Scientist: The target is an archaeal DUF1697 domain-containing protein, possibly just one domain of it. Its sequence is: MNEWRAGVAFVRGINMYGNLRITKEEMIAACKQIENECIRILGSVKTDNILFEKRGIHYAAVGSKLEKVLTSHFGRKIFVTVRSAGTLAMLLHALPGR

The starting design is a 79-residue minibinder: NNFSDEMMEAMDKAIMALSLRGVRRAKRIVRRNLRIVKRALRDPSISPDLRDQLERRANQLEFDLFILELLEEEKEAAQ

Backbone model:
Amino acid sequence: MNEWRAGVAFVRGINMYGNLRITKEEMIAACKQIENECIRILGSVKTDNILFEKRGIHYAAVGSKLEKVLTSHFGRKIFVTVRSAGTLAMLLHALPGR
Amino acid sequence: NNFSDEMMEAMDKAIMALSLRGVRRAKRIVRRNLRIVKRALRDPSISPDLRDQLERRANQLEFDLFILELLEEEKEAAQ
């Protein structure tokens, strides 16, 4: 039985372009489309740091699935960077409540 | 190329262990690389595949810079 591992996915520049706006709730809802028995979307810090858990699947695969659903949602190619739990711990420590 | 989970976790630990001087040095390197990637992206003749690789690298470097800025603040507060 595979253990759940935490991570963060970064989608830079969605709201930084000024011509595309998304709420935190809309971003979370879009990302939840990838949820299954191996992937949980936990929430976000701002609109561009997606917090997740995964098991039995690589971090890179979570990233690819997020790229696909976000590319479909925004109608343009979206690039996602995924990092492991240590980065998540720092984000939660440094950026409370966002 | 994607890193294995083990390598990604090892890199994460190494970044978190940097000294303040190490963080500042890493920030300079990341900024330089980001400028290089952004300059390359301004070339309209690059292939679609290369453009995608460069966009992905720019996204990674932007996130790395953001994390290093937070880590710098944390280490400065601890001095």

Where does it sit?

Colleague: Its first and third helices lie against target strands and neighbouring helices and loops, a surface mixing hydrophobic and charged side chains. All structures and binding outcomes here are computed predictions, not measurements.

Scientist: Each step edits the best design so far, the parent sequence. What is the effect of N59H on binding?

Colleague: Negative, by prediction. In helix 3, binder N59 hydrogen-bonds to target T81 and the backbone of F10, R12 and F79. The variant has no reliable placement, so I can only infer that the larger ring fits poorly in this parent.

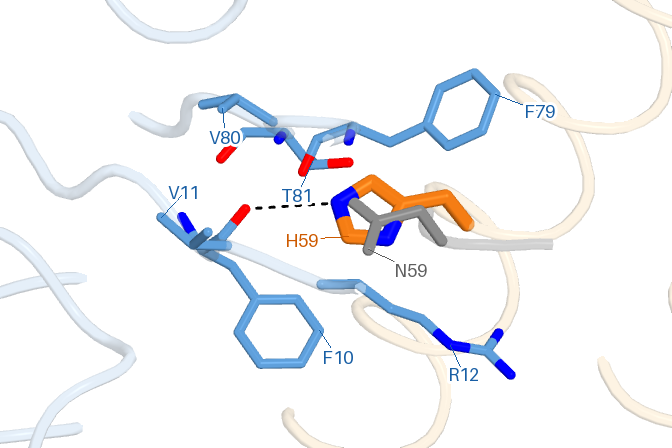
N59H, with the old side chain gray, the new one orange, and target residues including F10, R12, F79 and T81 blue. Here and below, any dashes link polar atoms that lie close in one sampled model; the text goes by what most predictions agree on, which may be fewer bonds.

Scientist: After M8L+D12G, does binding go down?

Colleague: Yes, predicted binding falls sharply. In helix 1, binder M8 rests against target Y59 and R83, while binder D12 hydrogen-bonds to target S84, T87 and the backbone of G86 and T87. Glycine cannot supply those side-chain bonds, but the variant's position is uncertain and this step isolates neither edit.

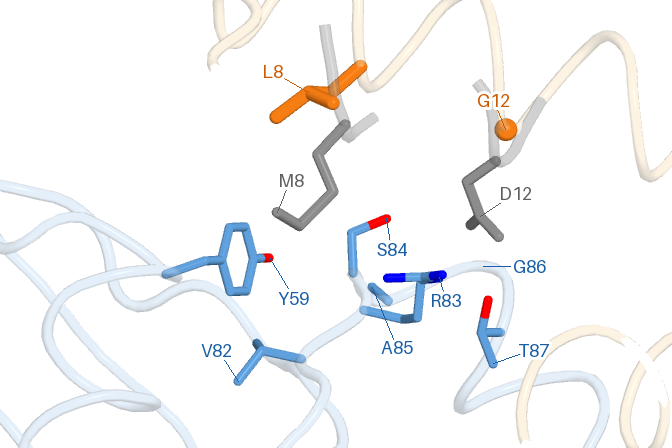
M8L+D12G laid onto the parent's pose, near target Y59, R83, S84 and T87.

Scientist: D12E+L70F: keep or toss?

Colleague: Toss; modelled binding is far worse, with no dependable pose. Glutamate retains binder D12's charge but may overreach its hydrogen-bond partners. Binder L70 only grazes target L91, and a bulkier phenylalanine could also be responsible.

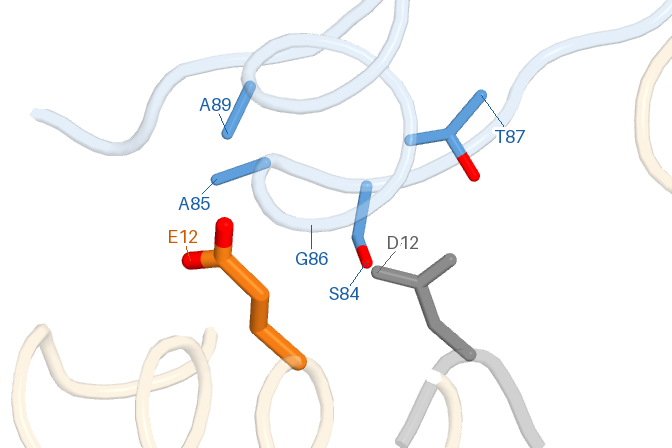
D12E laid onto the parent's pose, beside target S84, G86 and T87.

Scientist: Would F63V be a gain or a loss?

Colleague: A large predicted gain, giving a new parent sequence. Binder F63 lies against target V8, F10 and R83; valine instead meets F10, R12 and T81. The binder shifts, bringing its F66 and I67 onto target F10, and I67 onto target R83, although binder N59 loses target F10 and binder D52 loses target F79. The smaller side chain probably lets helix 3 settle better against the strands.

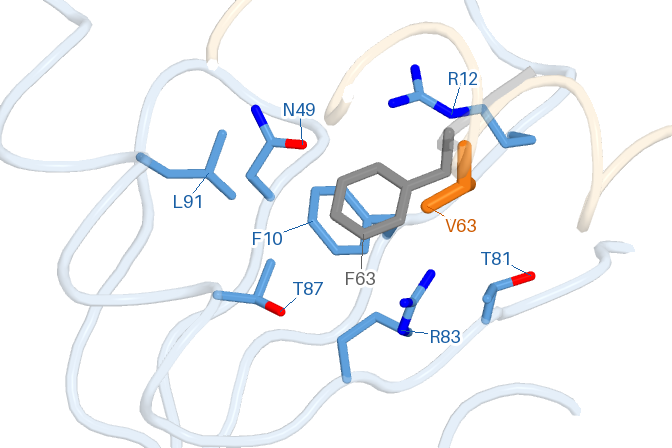
F63V among target F10, R12, T81 and R83.

Scientist: Is D5S+E62Y a favourable change?

Colleague: No, it is predicted to be strongly unfavourable. Binder D5 forms a salt bridge with target K54, touches H58 and Y59, and hydrogen-bonds to Y59's backbone. Binder E62 has no steady partner in this parent. Losing D5's charge is a plausible cause, but the variant cannot be placed reliably, and the tyrosine may contribute.

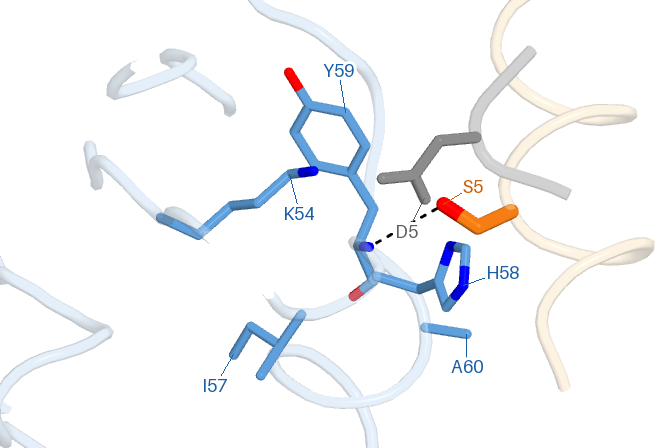
D5S beside target K54, H58 and Y59.

Scientist: Is D12A+R56Q an upgrade or a downgrade?

Colleague: A steep computed downgrade, with no trustworthy arrangement. Alanine cannot make binder D12's hydrogen bonds to target S84 and T87. Binder R56 leans on target F79 and pairs with target E67, a salt bridge that neutral glutamine cannot form. Either loss could matter.

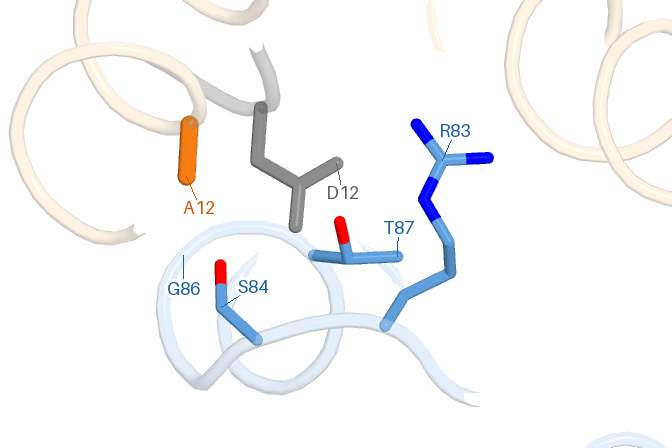
D12A laid onto the parent's pose, near target S84, G86 and T87.

Scientist: What is the effect of D12A+E74Q?

Colleague: Strongly negative, the prediction says, and the pose is unresolved. Binder D12 again loses its carboxylate, while the second edit alters binder E74, which hydrogen-bonds to target H93. The recurrence casts suspicion on D12A without isolating it.

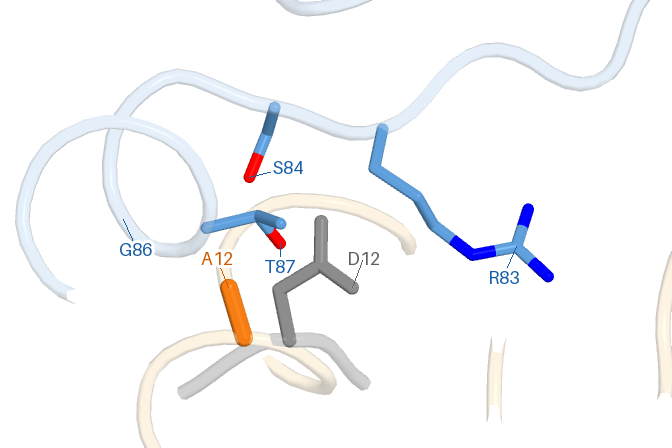
D12A with target R83, S84, G86 and T87.

Scientist: Does binding drop after M16F+E73Y?

Colleague: Yes, it is expected to drop a long way. Binder M16 touches target M90, and phenylalanine extends that contact to G86 and T87. However, tyrosine gives up binder E73's salt bridge with target R98 and finds no steady partner, and binder E9 leaves target Y59. The lost charge pair may be costly, or the ring may crowd binder D12's site.

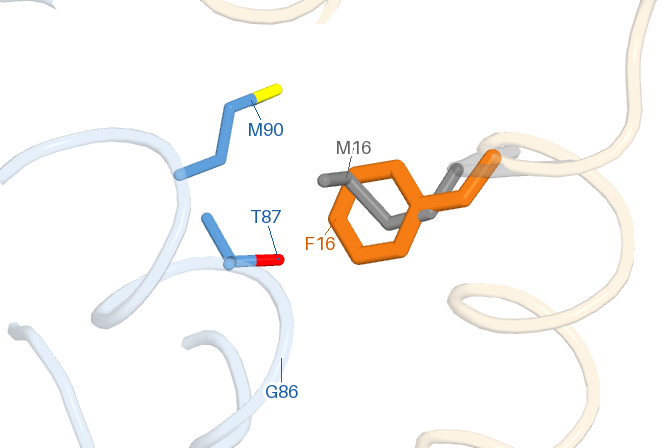
M16F beside target G86, T87 and M90.

Scientist: D12G alone: keep or toss?

Colleague: Toss; predicted binding worsens greatly. Glycine merely brushes target S84, and the hydrogen bonds to S84 and T87 disappear. Binder E9 also loses target Y59, and binder I67 loses target R83. A new salt bridge from binder E62 to target R12 does not compensate. This isolates position 12, though glycine may hurt by loosening the helix as well as by removing bonds.

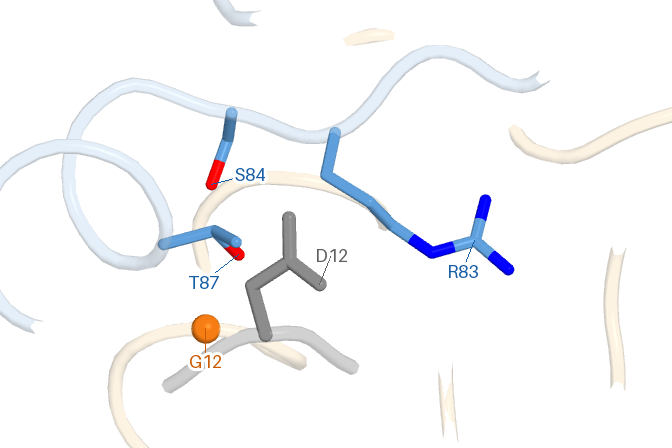
D12G near target R83, S84 and T87.

Scientist: Would M11Q+N59H be a gain or a loss?

Colleague: A predicted gain, and both edits join the parent sequence. Binder position 11 has no steady target contact before or after. Binder N59 by now only rests on target R12 and F79, whereas histidine lies against F10, V11, R12, V80 and T81 and hydrogen-bonds to T81. Binder E55 and E62 gain salt bridges to target R12, while binder I67 leaves target F10 and R83. Since N59H alone fares worse in the starting design, the shift accompanying F63V may make room for the ring, though M11Q could contribute.

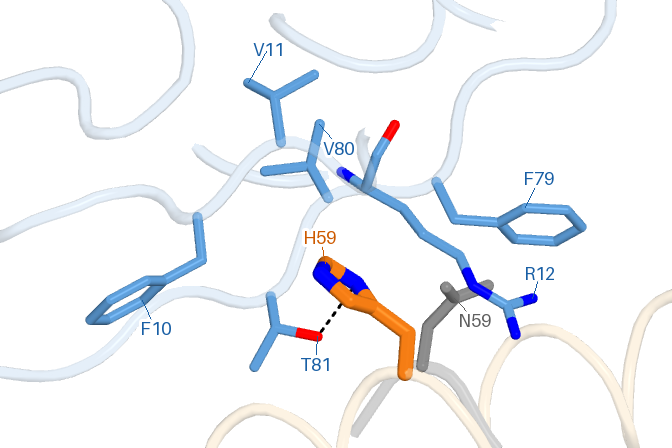
N59H among target F10, V11, R12, V80 and T81.

Scientist: Is D64L+F66E favourable?

Colleague: No, highly unfavourable as modelled, with no convincing placement. Leucine cannot preserve binder D64's salt bridge to target R83. Glutamate puts a charge where binder F66 nestles against target F10, L91 and L95. Both edits appear to mismatch their surroundings.

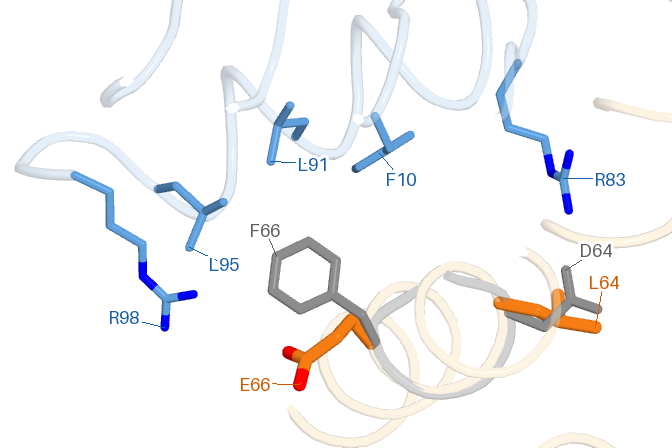
D64L+F66E laid onto the parent's pose, near target F10, R83, L91 and L95.

Scientist: Is D12L+E62Q an upgrade or a downgrade?

Colleague: A large predicted downgrade. Leucine's side chain cannot replace binder D12's hydrogen bonds to target S84 and T87, and glutamine removes the charge pairing binder E62 with target R12. Without a reliable pose, these remain likely explanations only.

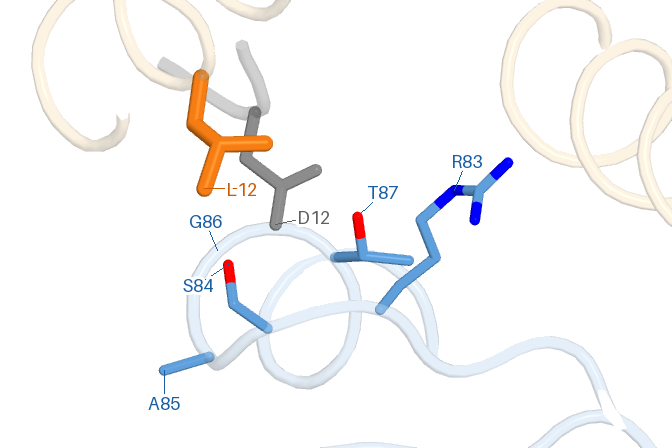
D12L laid onto the parent's pose, beside target S84, G86 and T87.

Scientist: What does S4Q+R56N do to binding?

Colleague: Negative, as computed. Binder S4, in a loop, has no steady contact, and glutamine only skims target H58 and A60. Asparagine at binder position 56 still touches target F79 and avoids the like charge of K77, but loses the salt bridge to E67. That bridge seems to outweigh both this relief and a new hydrogen bond from binder E9 to target Y59, although the edits are not separated.

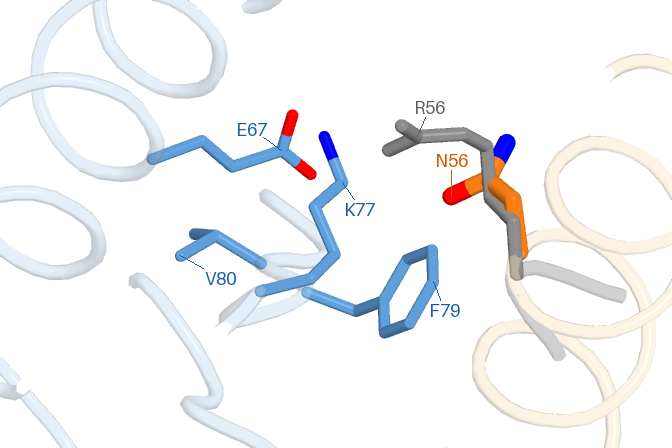
R56N with target E67, K77 and F79.

Scientist: After M8L+L71R, does binding go down?

Colleague: No, predicted binding goes up, and both edits carry forward. Binder M8 touches target Y59, R83 and S84, while leucine keeps only Y59. Binder position 71 contacts target M90 as either leucine or arginine. Meanwhile, binder D12 trades its hydrogen bond to target S84's backbone for one to G86's, and settles against G86 and T87. Better seating of D12 may explain the gain, but neither edit can take sole credit.

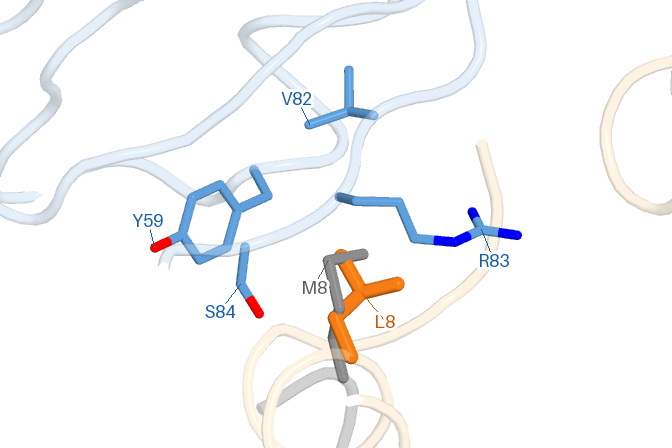
M8L near target Y59, R83 and S84.

Scientist: D5E: keep or toss?

Colleague: Toss; expected binding is much worse. Glutamate keeps the salt bridge to target K54, adds one to R5 and still touches Y59. It loses contact with target H58 and the hydrogen bond to Y59's backbone. Aspartate's shorter reach apparently matters more than extra charge pairing.

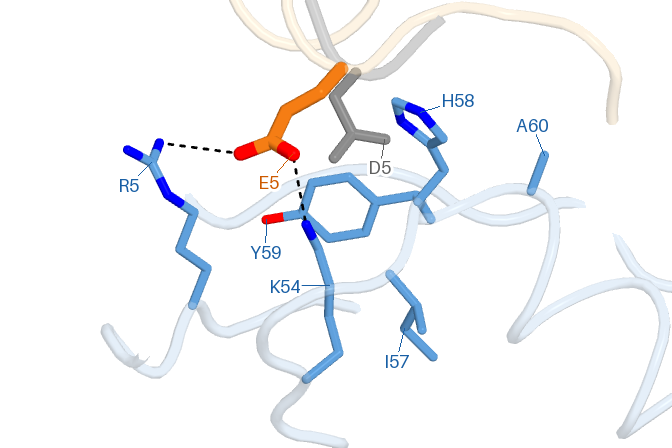
D5E among target R5, K54, H58 and Y59.

Scientist: Is V63L+I67Y an upgrade or a downgrade?

Colleague: A severe modelled downgrade, leaving the pose uncertain. Binder V63 fits against target F10 and T81, and binder I67 against target T87 and M90. Both edits add bulk and may push helix 3 away. That agrees with valine beating phenylalanine at 63, though tyrosine could be responsible too.

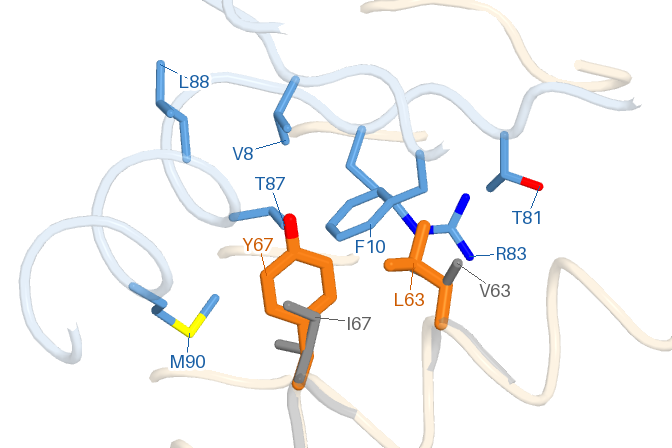
V63L+I67Y laid onto the parent's pose, near target F10, T81, T87 and M90.

Scientist: Which design is best overall?

Colleague: The one carrying M8L+M11Q+N59H+F63V+L71R, predicted to bind far better than the start, with a confidently modelled interface. Its sequence is: NNFSDEMLEAQDKAIMALSLRGVRRAKRIVRRNLRIVKRALRDPSISPDLRDQLERRAHQLEVDLFILELREEEKEAAQ

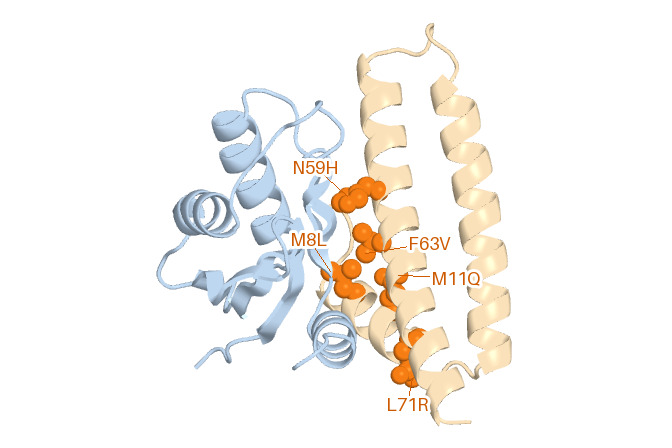
The whole final complex, with the target pale blue, the binder pale orange, and side chains that differ from the start as orange spheres.

Scientist: What does this target want from a binder?

Colleague: On helix 1, the predictions favour short acidic side chains: binder D5 at target K54 and Y59's backbone, and binder D12 at target S84, G86 and T87. Beside them, binder L8 covers target Y59, and binder I15 and M16 meet target M90.

On helix 3, they favour a small hydrophobic valine at 63 against target F10 and T81 and, in that setting, histidine at 59 along the strands. Binder F66, I67 and L70 cover the largely hydrophobic patch around target F10, M90 and L91. Complementary charges surround this core: binder E55 and E62 with target R12, binder R56 with target E67, and binder D64 with target R83.

The predictions argue against lengthening binder D5, replacing D12 or placing a bulky residue at 63. Less certainly, because the evidence comes from paired edits, they also discourage removing those salt bridges or putting a charge at binder position 66.